The target is a glutaredoxin domain-containing protein.

Target sequence: MTFQITVYSKSACPQCDSAKKLLQSRSLPFEEIKIDDEAERLAFYAKCGPSVRQMPQIFINNQRVGGLAGLQAALAQISQ

Starting nanobody sequence: EVQLVESGGGLVQPGGSLTLSCAASGSISNYDLMAWYRQAPGKKRELVAGILSSGGTKYMDSVKGRFTISRDNAKNSVYLQMNSLRAEDTAVYYCTAVTMFTILKPIRDYWGQGTLVTVSS

Predicted starting complex, target first:
């Protein structure tokens, strides 16, 4: 099974760095889309959902799994 | 493509008020966010205030309580009411529009020419 993984991130973001390291440690390729402009980030959060307020936001096969915690949970389910 | 034209800048004394206007050449109701940025000499351009298509607003900390962003979709216009102005508010103010065409990447911001606000005693 092939996974399409996209990490939306920003500069100076420790949780973004952790998410990328986690994916790299599992040898899972991903595309990173950095959004460093604050207005663009605000528009992005609104598209993600009313409670989304921070980076990273991770998508697997075009489905949002959330931030770092969501990625961890999604990867645990794939291991099963 | 929208064209954005700012107006309303000028010279004002500390404590004074100005209203900036941003007229769009097309409908602003389809943009996810309309925003004001400012850039003072030698500084990075910074977000001042934004207003989502849903009506939610965001302000930088230093302007909260003093500035109010609003929009009028029928007039395709965005406004920034600036009260209790300080010398630190001196900058060129820019209107911008942001659309997320798909959630995978943002559509390019459109920018106006800017309008200068000078706060001087």
């Amino acid at each position: 099974m092939t996974f399409q993984i996209t990490v939306y991130s920003k500069s100076a973001c420790p949780q973004c760095d952790s998410a990328k390291k986690l994916l790299q440690s599992r040898s899972l390729p991903f595309e990173e889309i950095k959004i460093d402009d604050e207005a663009e980030r605000l528009a992005f959060y609104a598209k993600c959902g009313p409670s989304v307020r921070q980076m990273p936001q991770i998508f697997i096969n075009n489905q949002r799994v959330g931030g770092l915690a969501g990625l961890q949970a999604a990867l645990a389910q794939i291991s099963q | 493509e929208v064209q954005l034209v700012e107006s309303g800048g000028g010279l004002v004394q500390p404590g004074g008020s100005l209203t900036l206007s941003c007229a769009a050449s097309g409908s602003i109701s389809n943009y996810d966010l309309m925003a004001w940025y400012r850039q003072a000499p030698g500084k990075k351009r910074e977000l001042v205030a934004g207003i989502l298509s849903s009506g939610g607003t965001k302000y930088m900390d230093s302007v909260k309580g003093r500035f109010t962003i609003s929009r009028d979709n029928a007039k395709n216009s965005v406004y920034l009411q600036m009260n209790s102005l300080r010398a630190e508010d001196t900058a060129v103010y820019y209107c911008t529009a942001v659309t997320m065409f798909t959630i995978l990447k943002p559509i390019r911001d459109y920018w106006g020419q800017g309008t200068l606000v000078t706060v001087s005693s």

All structures and binding changes described here are computed predictions, not measurements.

## Mutant 1: T99V/D109S

T99V/D109S, in CDR3 of the starting nanobody, is predicted to boost binding greatly. The starting design has no reliably modelled binding position, so its contacts cannot be compared. In the mutant, Ser109 hydrogen-bonds to target Glu40, while Val99 makes no consistent contact. Removing a negative charge near Glu40 plausibly helps, although the two replacements are not separated. This mutant becomes the reference, the design on which further replacements are made.

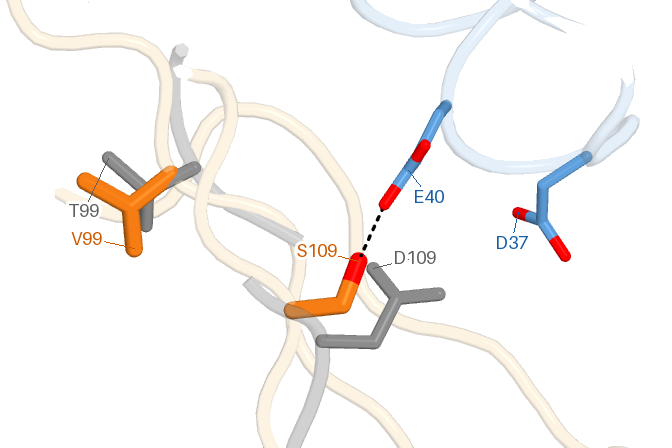
T99V/D109S near target Asp37 and Glu40, with old side chains in gray, new ones in orange and target residues in blue. These views use one predicted model apiece and draw its polar contacts as dashes; some don't hold up in repeat predictions, and the text doesn't count them.

## Mutant 2: L33V/L104F

Adding L33V/L104F gives a large predicted boost in binding. In CDR1, Leu33 lies against target Ala39 and Leu42, whereas Val33 meets Leu42 and Ala43. In CDR3, Phe104 keeps the leucine's contacts with target Tyr8 and Asn62, adds Thr6 and Phe59, and takes over a backbone hydrogen bond to Tyr8 from binder Ile103. Both the compact valine and the broader ring may improve the fit. The mutant is the new reference.

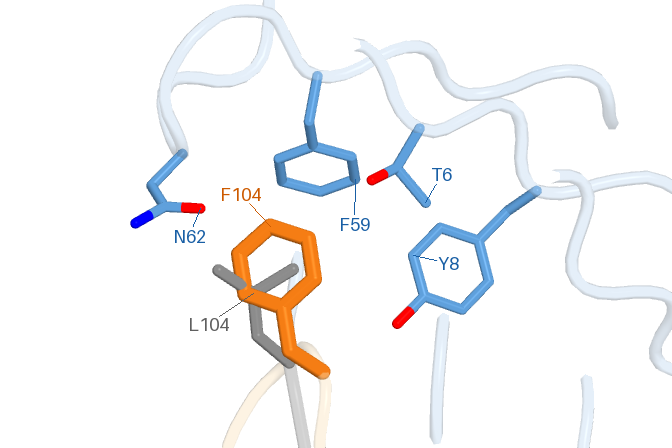
L104F with target Thr6, Tyr8, Phe59 and Asn62.

## Mutant 3: D32I/L52P

D32I/L52P is predicted to diminish binding sharply. Asp32 in CDR1 touches target Ala43 and forms a salt bridge with Lys47, and Leu52 in CDR2 rests on target Leu42. Neither new residue holds a contact, and binder Phe104 loses target Thr6 and Tyr8. The missing charge pair, a backbone constrained by proline, or both could be responsible. The reference is unchanged.

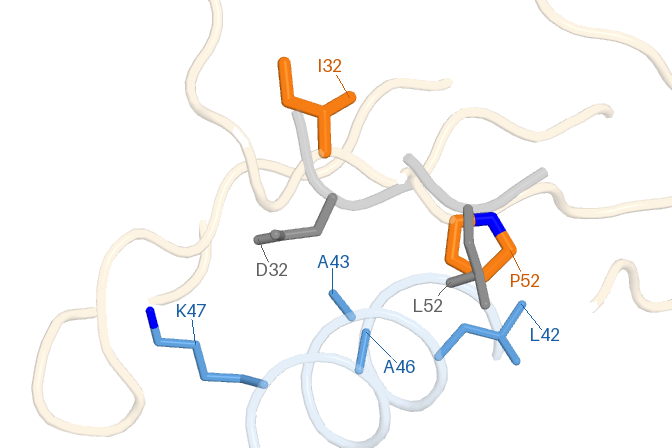
D32I/L52P with target Leu42, Ala43, Ala46 and Lys47.

## Mutant 4: F101Y/S109D

Predicted binding diminishes with the CDR3 pair F101Y/S109D. Residue 101 only grazes target Lys47, whichever ring it carries. Asp109 gives up the serine's hydrogen bond to target Glu40 and puts a negative charge near both Glu40 and Asp37, making repulsion the likelier explanation. Neither replacement is kept.

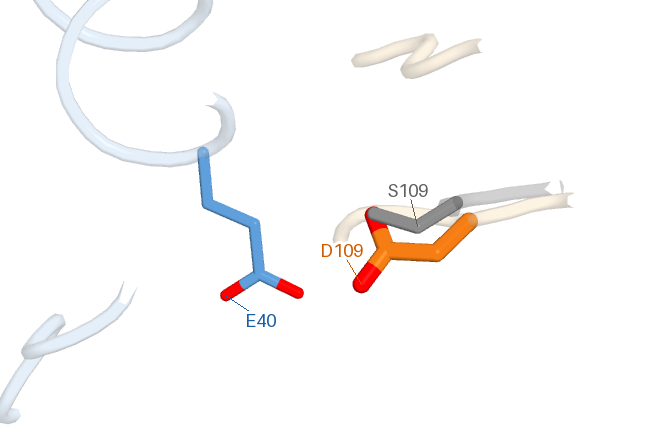
S109D beside target Glu40.

## Mutant 5: V33Y/I107V

V33Y/I107V is expected to diminish binding greatly. In the reference, Val33 sits against target Leu42 and Ala43, and Ile107 in CDR3 against target Ile35 and Glu40. The mutant cannot be placed reliably on the target, so its contacts offer no explanation. Tyrosine may crowd the target helix while the shorter valine loosens packing. The reference stands.

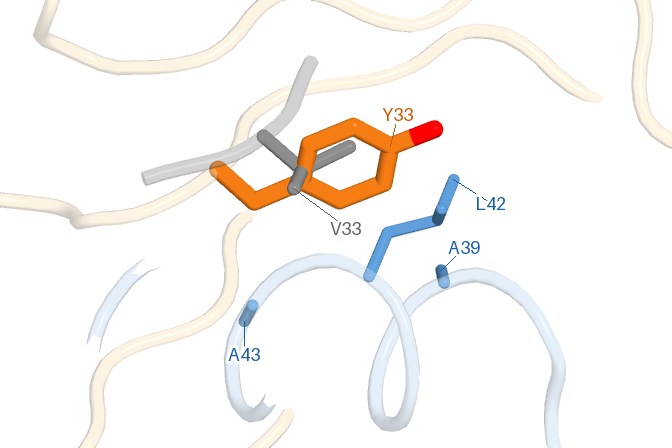
V33Y with target Ala39, Leu42 and Ala43.

## Mutant 6: I107R

The single replacement I107R diminishes predicted binding. Arg107 retains the isoleucine's contacts with target Ile35 and Glu40 and adds a salt bridge to Glu40. However, binder Asp32 loses target Ala43, and binder Phe104 loses both target Thr6 and its backbone hydrogen bond to Tyr8. The longer side chain appears to disturb the interface by more than its charge pair repays, and it is not retained.

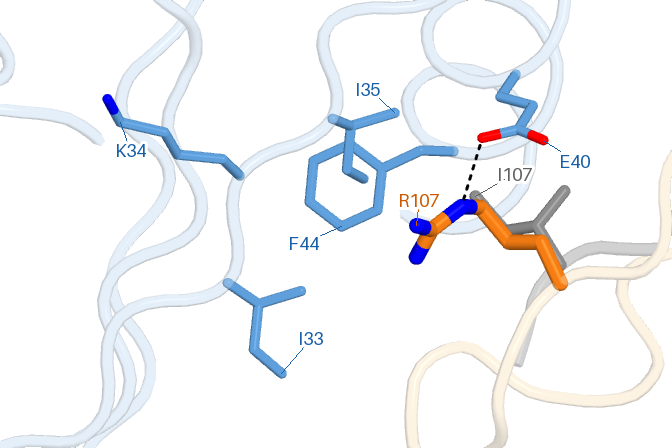
I107R with target Ile33, Lys34, Ile35, Glu40 and Phe44.

## Mutant 7: F101E

F101E leaves predicted binding essentially unchanged. Like phenylalanine, glutamate merely brushes target Lys47, and no salt bridge forms despite the opposite charges. Tolerance of such different side chains suggests that position 101 contributes little, which also points toward Asp109 as the cause of the loss in mutant 4. The reference keeps Phe101.

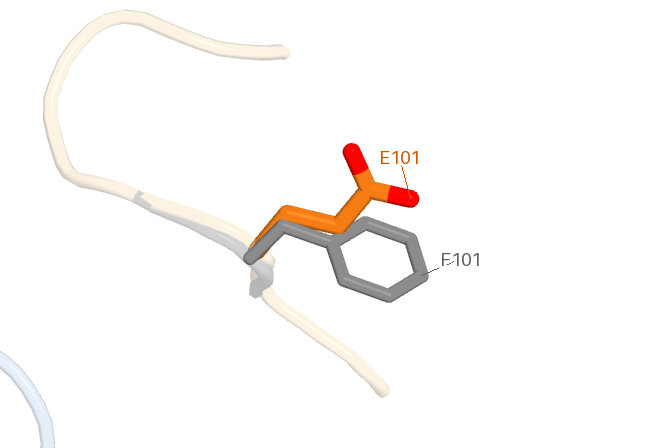
F101E, with no target residue near enough to be drawn.

## Mutant 8: F104V

With F104V, modelled binding is greatly diminished. Val104 preserves the backbone hydrogen bond to target Tyr8 but loses the ring's packing against Thr6, Tyr8, Phe59 and Asn62. Valine is probably too short to cover this patch, which lies mostly on the target's strands, so hydrophobic character alone seems insufficient. Phe104 stays.

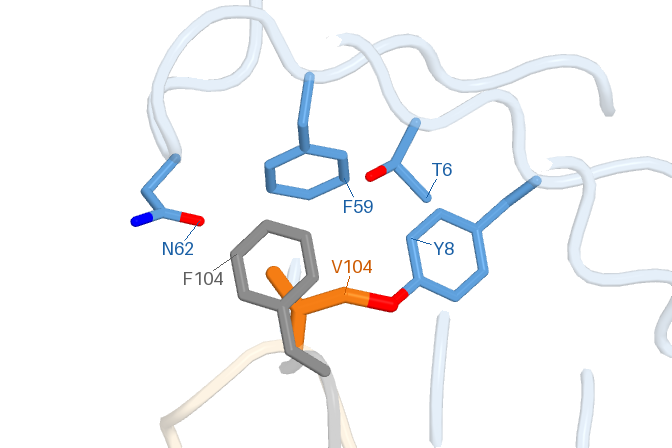
F104V with target Thr6, Tyr8, Phe59 and Asn62.

## Mutant 9: T102A

T102A, in CDR3, is predicted to boost binding. Thr102 has no persistent target contact, Ala102 only skims target Lys47, and neighbouring binder Ile103 loses its packing against target Tyr8. These contacts do not explain the gain, though a smaller, unbranched residue might let the loop settle more easily. This mutant becomes the reference.

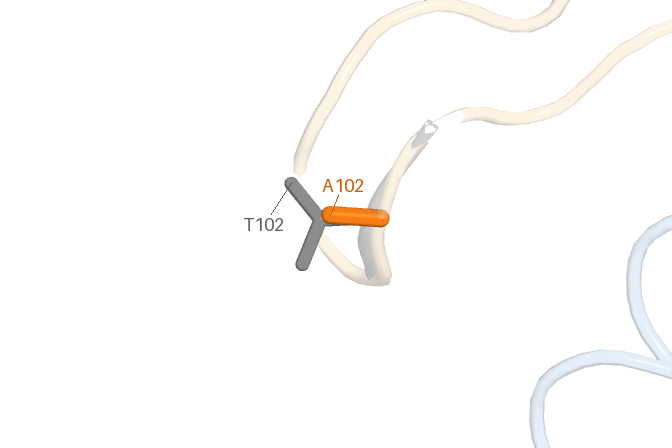
T102A, with no target residue close enough to be shown.

## Mutant 10: I103R

I103R strongly diminishes predicted binding. Ile103 in CDR3 nestles against target Phe44, Lys47 and Phe59. Arg103 loses that packing and makes a backbone hydrogen bond to target Tyr8, while binder Phe104 loses its own bond to Tyr8 and its contacts with Thr6 and Asn62. A positive side chain probably suits this aromatic, lysine-flanked site poorly. The reference retains Ile103.

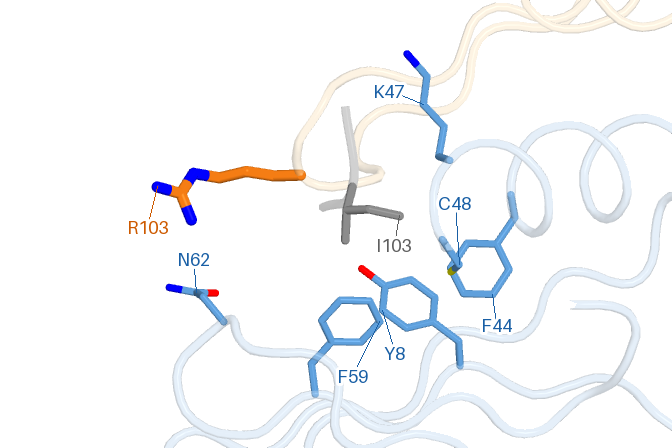
I103R with target Tyr8, Phe44, Lys47, Cys48, Phe59 and Asn62.

## Mutant 11: M100V/I107V

Shortening two CDR3 side chains through M100V/I107V is predicted to diminish binding substantially. Val100 keeps the methionine's packing and backbone hydrogen bond with target Lys47, but trades Phe44 for Ala43. Val107 still touches target Glu40 but no longer reaches Ile35. Each replacement gives up a large hydrophobic partner, so either may contribute, and neither is carried forward.

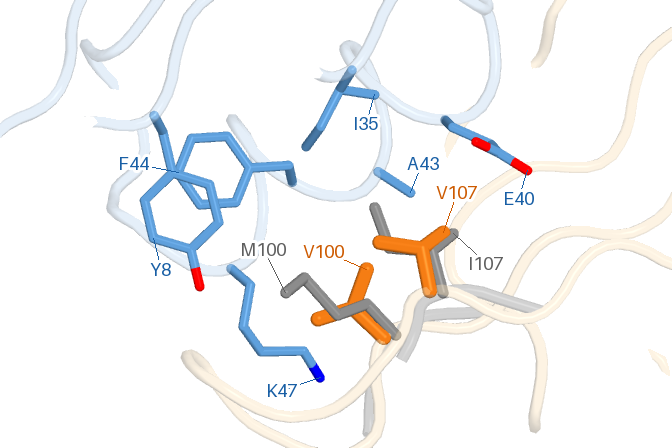
M100V/I107V with target Tyr8, Ile35, Glu40, Ala43, Phe44 and Lys47.

## Mutant 12: L52H/F104L

Computed binding diminishes with L52H/F104L. Leu52 has only marginal contact with target Leu42 in the current reference, and His52 lies against Ala46 instead. Leu104 keeps the phenylalanine's contacts except for target Phe59, and binder Asp32 loses target Ala43. Reduced aromatic packing is a plausible cause, but an effect of histidine cannot be excluded. The reference is retained.

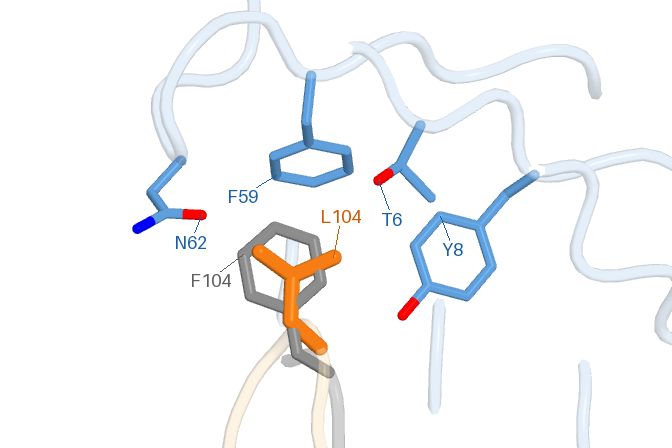
F104L with target Thr6, Tyr8, Phe59 and Asn62.

## Mutant 13: F104L/S109D

F104L/S109D is predicted to diminish binding. Leu104 again falls short of target Phe59, and Asp109 exchanges the serine's hydrogen bond for a negative charge beside target Asp37 and Glu40. Both patterns repeat those of earlier mutants, although their shares of the loss are unresolved. Both replacements are dropped.

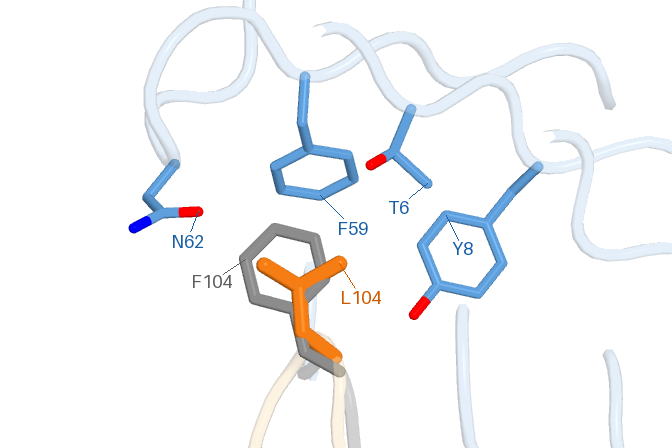
F104L beside target Thr6, Tyr8, Phe59 and Asn62.

## Mutant 14: D32K/L52F

For D32K/L52F, the prediction is sharply diminished binding. Lys32 lies along target Ala43, Ala46 and Lys47, but replaces the aspartate's salt bridge to Lys47 with two adjacent positive charges. Phe52 engages target Leu42 and Ala46 more fully than leucine does. Repulsion may outweigh the added packing, though the bulkier ring could also carry a cost. The reference stays as it is.

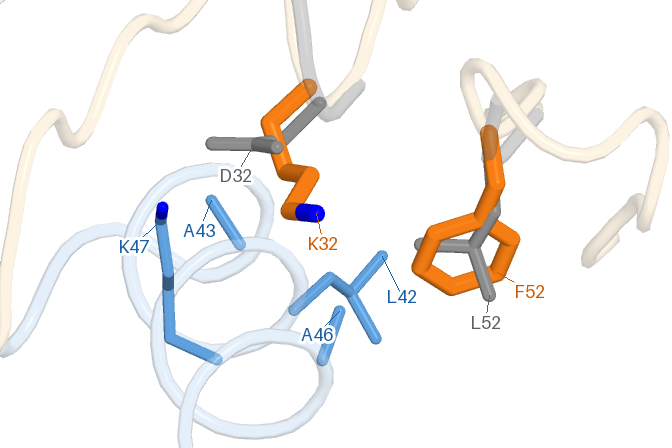
D32K/L52F with target Leu42, Ala43, Ala46 and Lys47.

## Mutant 15: V33K/I103L

V33K/I103L greatly diminishes expected binding. No dependable complex emerges, leaving no contacts to compare with those of the reference. Lysine would bring a charge to target Leu42 and Ala43, where Val33 sits, and leucine's different branching could alter the fit that Ile103 makes with target Phe44, Lys47 and Phe59. Both explanations are tentative, and neither replacement is kept.

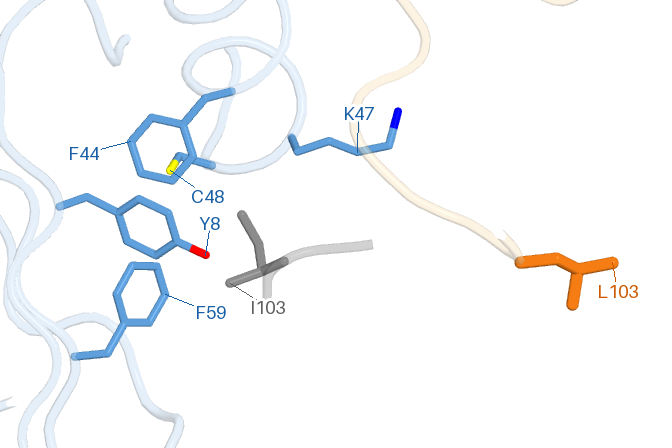
I103L, overlaid on the reference's pose, with target Tyr8, Phe44, Lys47, Cys48 and Phe59.

## Mutant 16: D32S/V33Y

D32S/V33Y is predicted to diminish binding by a wide margin. Ser32 still touches target Ala43 but cannot form the salt bridge to Lys47. Tyr33 meets target Ala39 and Leu42 in place of the valine's Leu42 and Ala43. Binder framework residue Tyr37 loses its hydrogen bonds to target Asp37 and the Ala39 backbone, along with its packing against Ala39, suggesting that the new ring displaces it. The reference is unchanged.

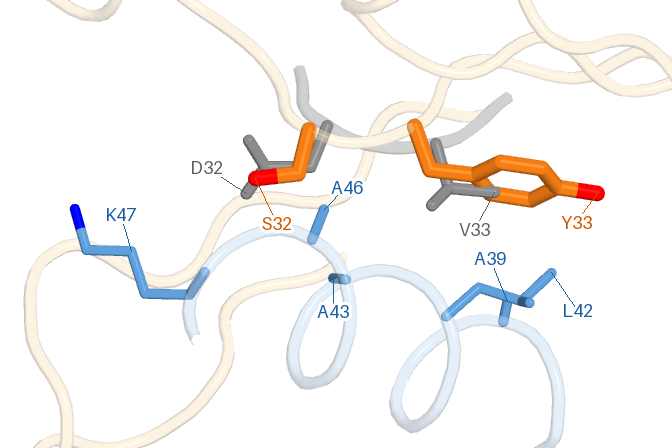
D32S/V33Y with target Ala39, Leu42, Ala43, Ala46 and Lys47.

## Final design and target preferences

Mutant 9 ranks highest. It carries L33V/T99V/T102A/L104F/D109S, has a confidently modelled interface, and is predicted to bind far better than the starting nanobody.

Final sequence: EVQLVESGGGLVQPGGSLTLSCAASGSISNYDVMAWYRQAPGKKRELVAGILSSGGTKYMDSVKGRFTISRDNAKNSVYLQMNSLRAEDTAVYYCTAVVMFAIFKPIRSYWGQGTLVTVSS

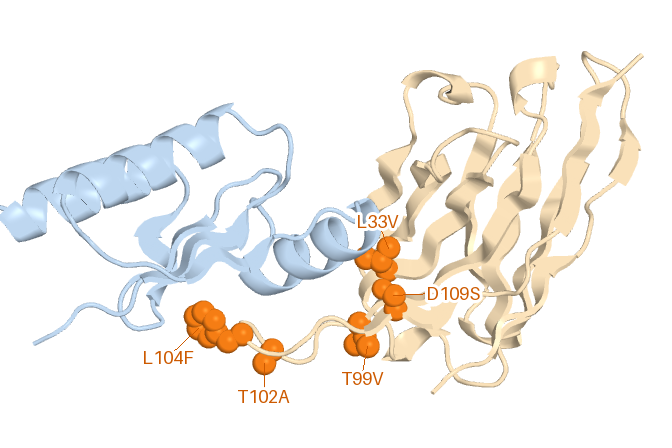
The final complex, with the target in pale blue, the binder in pale orange and side chains that differ from the start as orange spheres.

The predictions favor a CDR3 with hydrophobic side chains of sufficient reach: Phe104 across target Thr6, Tyr8, Phe59 and Asn62, Met100 and Ile103 against target Phe44 and Lys47, and Ile107 against target Ile35. Along the target helix, they favor a compact, nonpolar Val33 at Leu42 and Ala43, an acidic Asp32 opposite Lys47, and a small, neutral Ser109 bonded to Glu40. Binder Tyr37 adds hydrogen bonds and binder Lys58 pairs with target Glu38, though neither is varied here. Alanine is preferred to threonine at binder position 102, and position 101 appears tolerant.

The predictions disfavor arginine at binder position 103 or 107, and valine at 104. On the less direct evidence of paired replacements, they also argue against bulk or charge at 33, losing the acid at 32, placing an acid at 109, and shortening 100 or 107.